# Reading a minibinder's interface with a HypC/HybG/HupF chaperone

The surface this binder covers is a patch of largely nonpolar strands and loops, bordered by acidic residues and the target's N-terminus. The target is a bacterial hydrogenase formation chaperone of the HypC/HybG/HupF family, and the binder has 63 residues and three helices.

Target sequence: MCLGIPGRIVEILDEDSMLAKADVGGVRRNVNIGLVHHEDERVEVGDWILIHVGFAMSKIDEEEARNTLRFLEELGEAYEQELEELRESRIE

Starting binder: SSFFLKLIFKNKKKARRAVRFFKKWLEKNGVEVNVPGVSDDNLEEVLVELMEKVEELVKKKAA

This is the structural model for those sequences.
């Protein structure tokens, strides 16, 4: 399952290397923006992007970003709860 | 992962740009990529193959 993770551009680091800093769930990571930062399309600080393996794969709007994050949080929380309950079930 | 790529790159122009971008990125990082002539019929397959190589190289660099 290859999912994109939403992040928000907080800084454009280097136009030559096409690197930006993105906030992903409160953690900041370098992201290559070369695919979405060119003559026909550009990103700015404050824009939302969908990140896969360290690359900005597409620009998304804030609503899409929030919906995706909500989905990922629900999936991750439910999955983590299932694992924890499995580990703790030995008391029965 | 190919379903995710299909969804993101339904626009053929964007898909062709992605092929050019990742091919160039792989070559810059020492991976020689010999892709066939790209057409509307094989564009998706080429992109999936490129992304698999990108994912592999990124994981190696993180290790």
């Amino acid at each position: 399952m290859c999912l994109g993770i939403p992040g928000r551009i907080v800084e454009i680091l280097d136009e030559d290397s096409m690197l930006a800093k993105a906030d992903v769930g409160g953690v900041r990571r370098n992201v290559n923006i070369g695919l979405v930062h060119h003559e026909d399309e550009r990103v700015e600080v404050g824009d939302w992007i969908l990140i896969h393996v360290g690359f900005a794969m597409s620009k998304i709007d804030e609503e899409e970003a929030r919906n995706t994050l909500r989905f990922l949080e629900e999936l991750g929380e439910a999955y983590e709860q299932e694992l924890e309950e499995l580990r703790e079930s030995r008391i029965e | 992962s190919s379903f995710f790529l299909k969804l993101i790159f339904k626009n053929k122009k964007k898909a062709r740009r992605a092929v050019r971008f990742f091919k160039k990125w792989l070559e810059k990082n020492g991976v020689e990529v010999n892709v066939p002539g790209v057409s509307d019929d094989n564009l998706e397959e080429v992109l999936v193959e490129l992304m698999e190589k990108v994912e592999e190289l990124v994981k190696k660099k993180a290790a």

All structures and binding effects here are computed predictions, and none has been measured. Each variant is built on the working design, the best binder so far. Residues belong to the binder unless introduced as the target's.

## Helices 2 and 3 around target F55

Is the combination S1M, K13R, V54K and E55H likely to hurt the interaction? S1 touches target C2, K13 grazes target D40, V54 rests on target F55, and E55 contacts target V53 and hydrogen-bonds to target H52.

Prediction: Yes, it likely hurts. R13 gains a salt bridge to target D40, and K54 hydrogen-bonds to target H52, while H55 loses that bond. Placing a charge against target F55 may outweigh the gains.

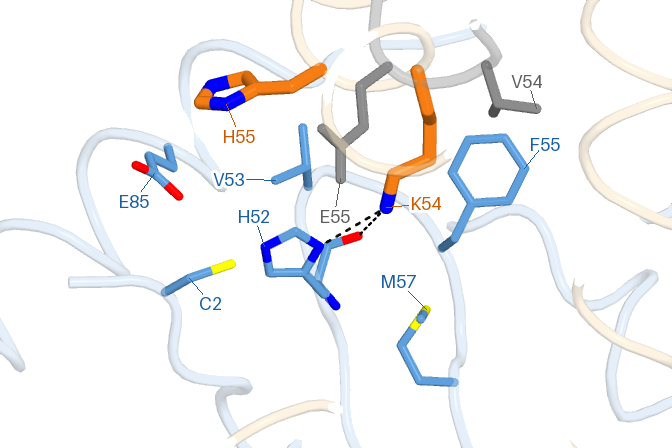
E55H and V54K near target H52, V53 and F55, with old side chains gray, new ones orange and target residues blue. Each close-up shows one of several predicted models, with close polar atoms joined by dashes; some don't hold up in repeat predictions, and the text doesn't count them.

If we introduce K13N, F21I, E55S and V58Q, should the binder improve? F21 covers target G34, L35 and F55, and E55 bonds to target H52, while K13 and V58 make only glancing contacts.

Prediction: No, expect a large decline. The binder shifts, I21 reaches only target L35, and S55 loses the hydrogen bond. Q58 bonds to the backbone of target V53, which apparently cannot compensate.

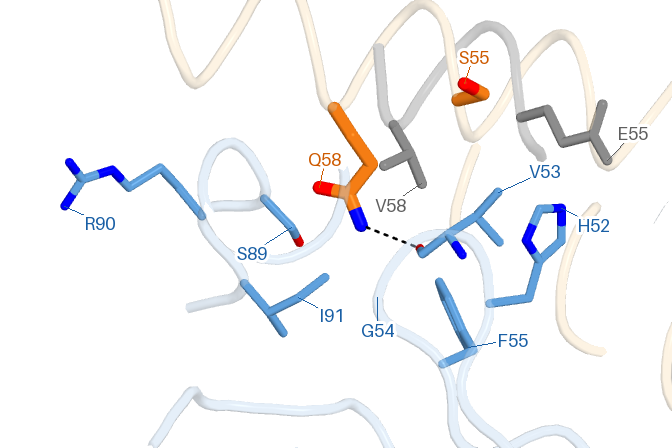
V58Q and E55S beside target H52, V53 and I91.

Following L5I and F21G, how does the binder compare with the working design? L5 brushes target M57, and F21 spans target G34, L35 and F55.

Prediction: It is expected to bind far worse. No reliable bound arrangement emerges. Glycine has no side chain, so it plausibly leaves a hole where the ring sat.

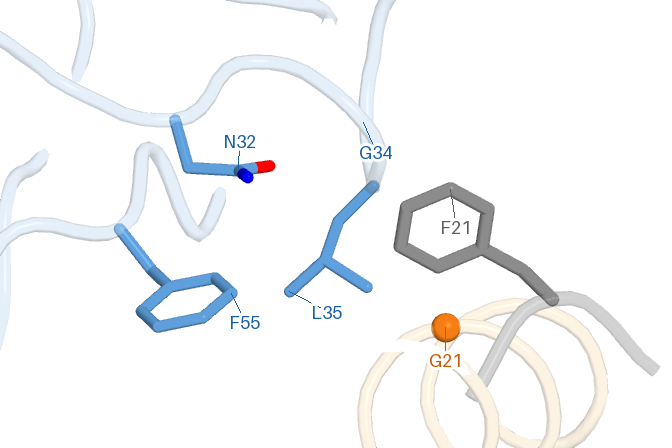
F21G with target G34, L35 and F55.

Do F9Y, R17K, A18T and F21M together favor or disfavor binding? All four original residues touch target L35, and R17 also bonds to target H38 and D40.

Prediction: They strongly disfavor modelled binding, and the binder cannot be placed with confidence. Even modest substitutions may spoil the fit when they all surround one leucine.

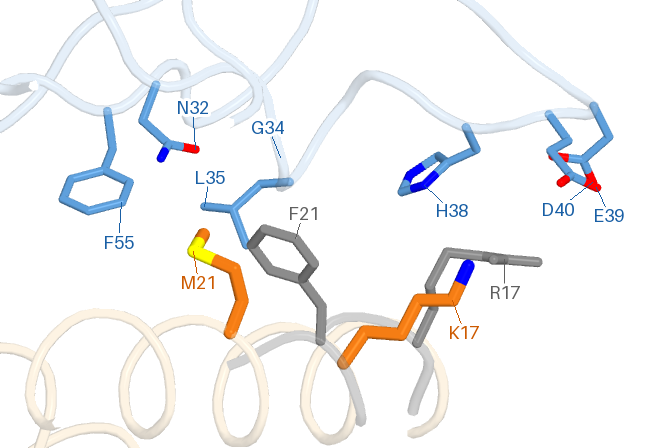
F21M and R17K near target L35, H38, D40 and F55.

## Helices 1 and 2 over target L35, L50 and M57

Are S2H and I8L likely to hurt the interaction? S2 has no lasting contact, and I8 lies against target L50 and M57.

Prediction: No, they should help. H2 reaches target C2, and L8 keeps both nonpolar partners. The added contact or a better-fitting leucine could be responsible. Both mutations enter the working design.

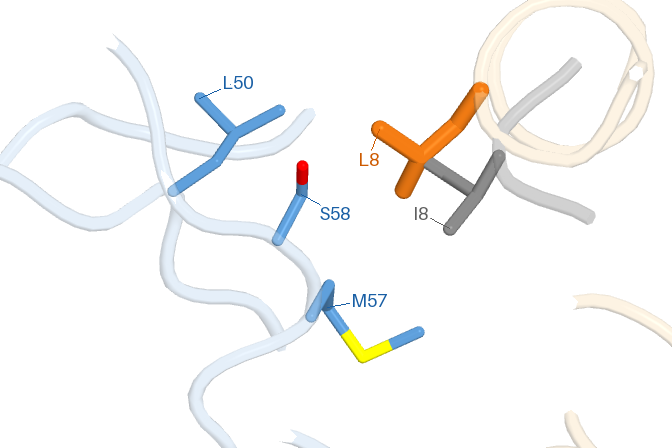
I8L beside target L50, M57 and S58.

Should we expect improvement from L5Q and K61L? L5 skims target M57, while K61 has no steady partner.

Prediction: No, expect a decline. Q5 and L61 merely graze target M1 and R90, respectively, and F9 loses target L35 and M57. A polar residue at position 5 may unsettle the nearby nonpolar packing.

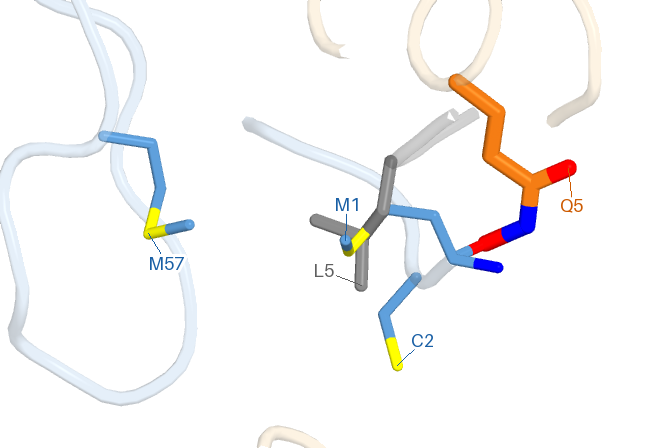
L5Q near target M1, C2 and M57.

With R17E, F21Y and E55L, how does binding compare with the working design? R17 pairs with target D40, F21 covers target G34, L35 and F55, and E55 bonds to target H52.

Prediction: Modelled binding is far worse. The binder moves, and positions 17 and 55 lose their polar bonds, although Y21 adds a hydrogen bond to target N32. Repulsion between E17 and target D40 may contribute.

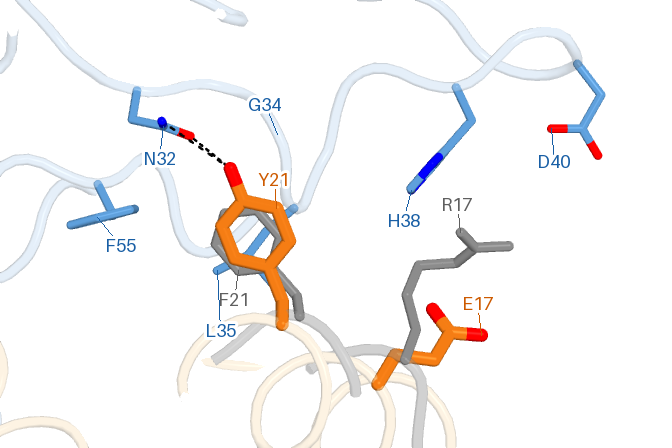
F21Y and R17E with target N32, L35, H38 and D40.

Does pairing L8K with F21L favor or disfavor binding? L8 sits on target L50 and M57, and F21 on target G34, L35 and F55.

Prediction: It is expected to disfavor binding strongly. L21 keeps the same partners, but K8 only skims the surface and F22 loses target L35. Lysine probably suits this greasy site poorly, and leucine may fill less space than the ring.

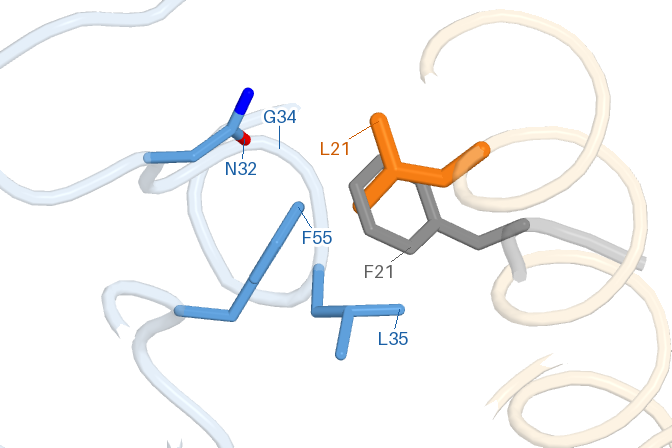
F21L against target G34, L35 and F55.

Are L8I and F9K likely to hurt the interaction? L8 contacts target L50 and M57, and F9 contacts target L35 and M57.

Prediction: Yes, they likely do. Neither new residue holds a contact, and F4 loses target L3 and L50. Isoleucine packs at position 8 in the starting binder, so the new charge is a plausible, though unisolated, cause of the loosening.

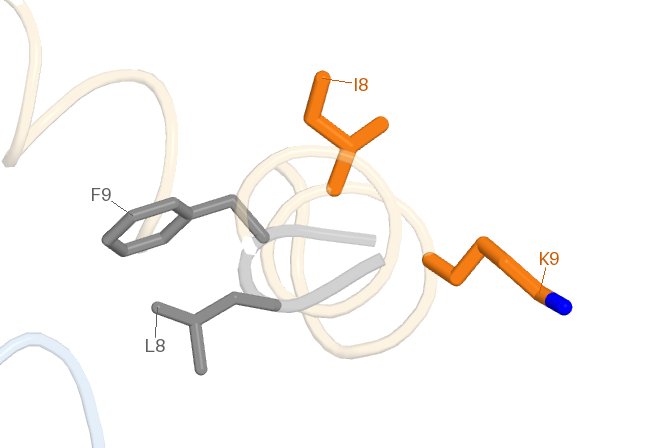
L8I and F9K, with the old binder laid onto the new pose and no target residue near enough to draw.

## Helix 1 at the target's N-terminus

If we introduce F4M and F21D, should the binder improve? F4 nestles against target L3, G4 and L50, and F21 against target G34, L35 and F55.

Prediction: No, expect a steep decline. The complex has no dependable geometry. Removing two rings while putting a carboxylate on a nonpolar patch is probably too costly.

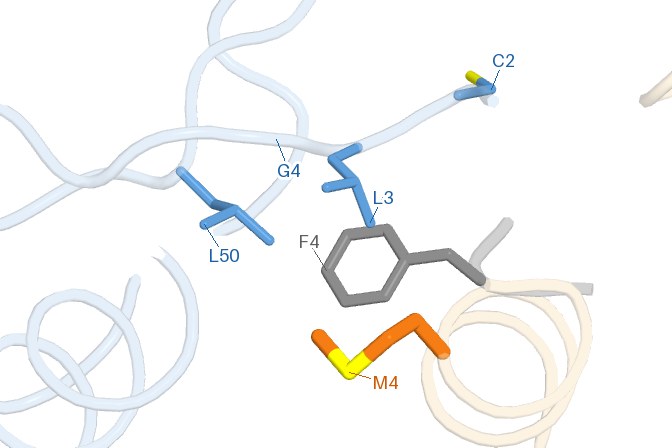
F4M near target L3, G4 and L50, with the variant laid onto the earlier design's pose.

How does the binder compare with the working design after F4I, A18G, F22D and E55P? F4 meets target L3, G4 and L50; A18 meets target L35; F22 meets target L35, F55 and M57; and E55 meets target H52 and V53.

Prediction: It should bind far worse, and its placement is uncertain. Glycine and proline tend to destabilize helices, and aspartate is costly to bury, so both fold and interface may suffer.

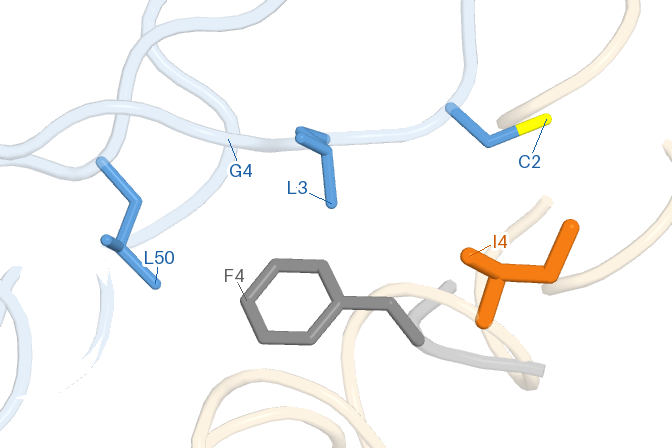
F4I beside target C2, L3, G4 and L50.

Do F4Y, L7H and K10R favor or disfavor binding? F4 touches target L3, G4 and L50, while L7 and K10 lack steady contacts.

Prediction: They favor modelled binding, and all three are carried forward. Y4 lies against target C2, H52 and M57, and the backbones of S1, F3 and Y4 hydrogen-bond to that of target C2. H7 touches target S58 and bonds to target E64, while R10 stays free. The new hydrogen bonds plausibly secure helix 1, even though F9 loses its packing.

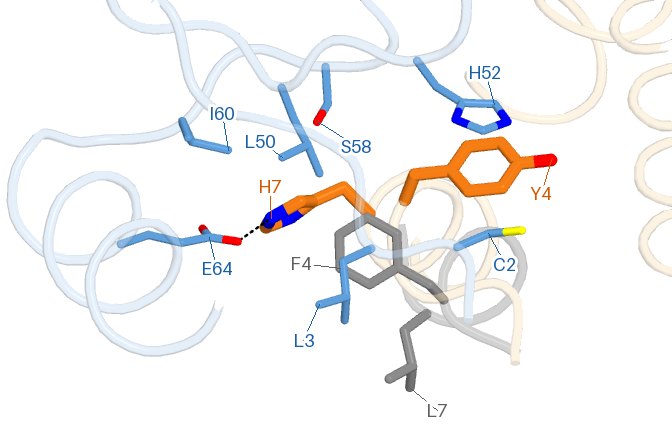
F4Y and L7H with target C2, H52, S58 and E64, the old binder laid onto the new pose.

## The acidic rim and the binder's periphery

Are K6R, E56A, K59R and A63Q likely to hurt the interaction? Of the original residues, only K6 has a steady contact, a salt bridge to target E64.

Prediction: No, they should help, and all four join the working design. R6 keeps the bridge, touches target L50 and bonds to the backbone of target L3. R59 pairs with target E85, while A56 and Q63 stay free. Arginine's reach and extra hydrogen-bond donors may explain the gain.

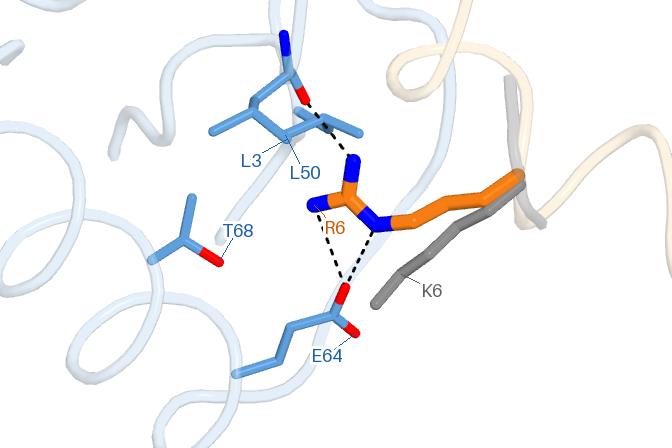
K6R among target L3, L50 and E64.

Should K13A and R59K improve the binder? K13 now has no regular partner, and R59 forms a salt bridge with target E85.

Prediction: No, expect no meaningful change. A13 stays free and K59 only grazes target E85, suggesting that this bridge is dispensable. The working design is unchanged.

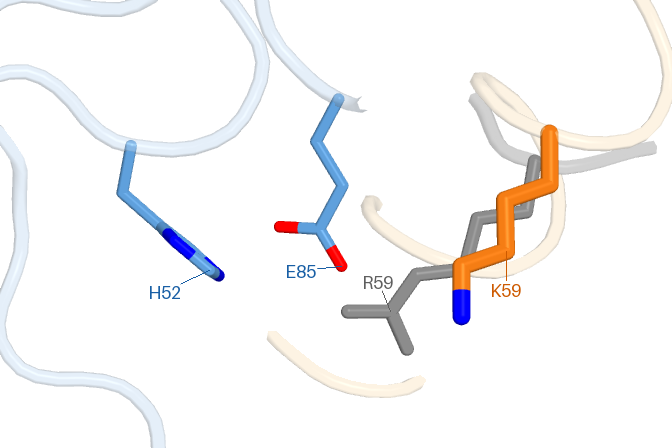
R59K near target H52 and E85.

Following K24N and V46I, how does binding compare with the working design? Neither original residue consistently touches the target.

Prediction: Binding should be comparable. The replacements also make no lasting contact, which probably explains the tolerance. Neither is kept.

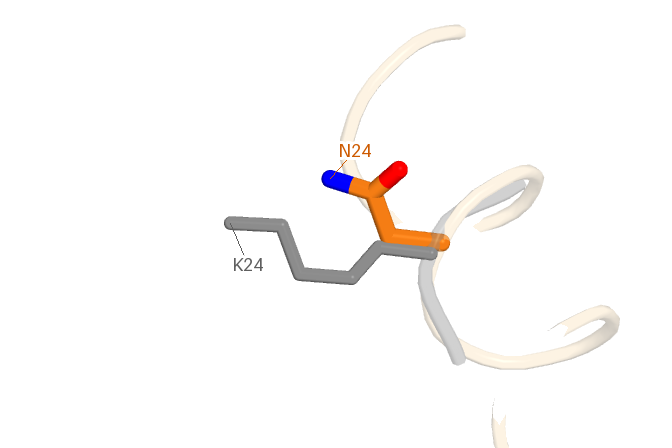
K24N, with no target residue close enough to draw.

Do F3W and K13H favor or disfavor binding? F3 touches target M1 and L3 and shares a backbone hydrogen bond with target C2, while K13 is free.

Prediction: They are expected to do neither, and are not adopted. H13 stays free, and W3 retains target L3 and the backbone bond, which presumably gains nothing from a larger ring.

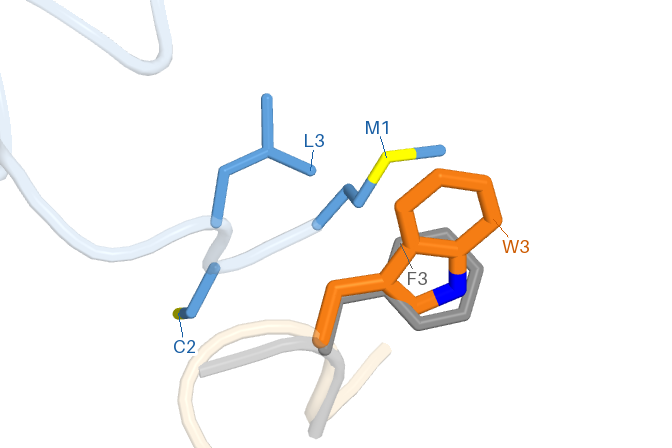
F3W beside target M1, C2 and L3.

Are R6N, R59L and A62V likely to hurt the interaction? R6 engages target L3, L50 and E64, R59 pairs with target E85, and A62 touches target E88.

Prediction: Yes, they likely hurt it. N6 loses all steady contact, L59 rests on target E85, and V62 on target E88 and R90. Since losing the bridge at 59 is tolerated with lysine, the short, neutral N6 is the likelier cause.

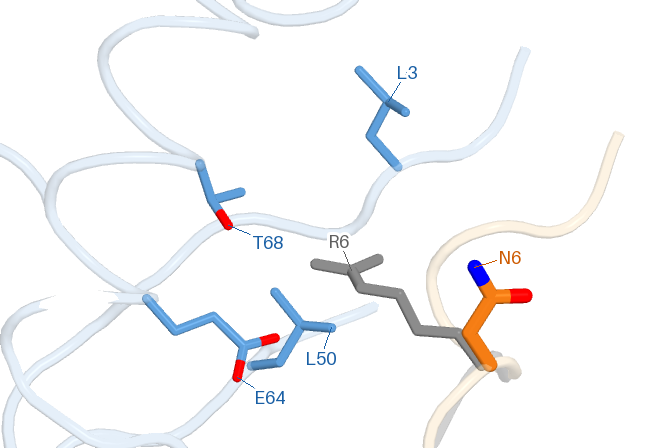
R6N with target L3, L50 and E64.

## The aromatic contacts of helices 1 and 2

If we introduce Y4S, K13T and F21M, should the binder improve? Y4 contacts target C2, H52 and M57, K13 is free, and F21 covers target G34, L35 and F55.

Prediction: No, expect a large decline. M21 keeps the same partners, but S4 touches only target M1, the binder shifts, and R6 loses its polar bonds. The rings may help hold the binder in register.

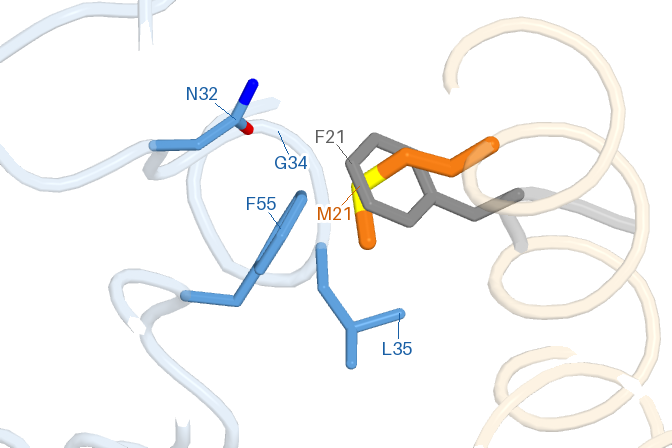
F21M against target G34, L35 and F55.

## The whole interface

The best design carries S2H, F4Y, K6R, L7H, I8L, K10R, E56A, K59R and A63Q. It is predicted to bind far better than the start, with a confidently modelled interface.

Final binder: SHFYLRHLFRNKKKARRAVRFFKKWLEKNGVEVNVPGVSDDNLEEVLVELMEKVEALVRKKAQ

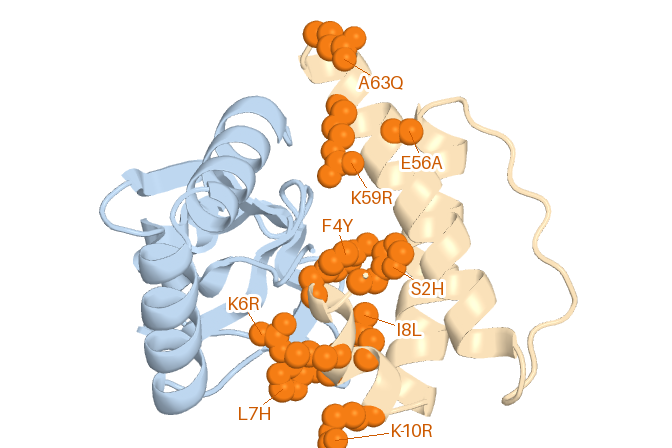
The final complex, with the target pale blue, the binder pale orange and side chains that differ from the start as orange spheres.

The predictions favor an aromatic center, with F21, F22 and W25 together covering target L35, F55 and M57, supported by nonpolar A18, M51 and V54. Every variant replacing F21 fares far worse, though none changes it alone. On helix 1, they favor a ring at position 4, backbone bonds to target C2, and R6 and H7 facing target E64. At the edges, they favor positive R17 beside target D40 and E55 bonding to target H52.

Positions 3, 13, 24, 46 and 59 tolerate some change. The predictions argue against charges at 8, 9, 21, 22 or 54, smaller replacements for the rings at 4 and 21, an acid at 17, and glycine or proline within the contacting helices.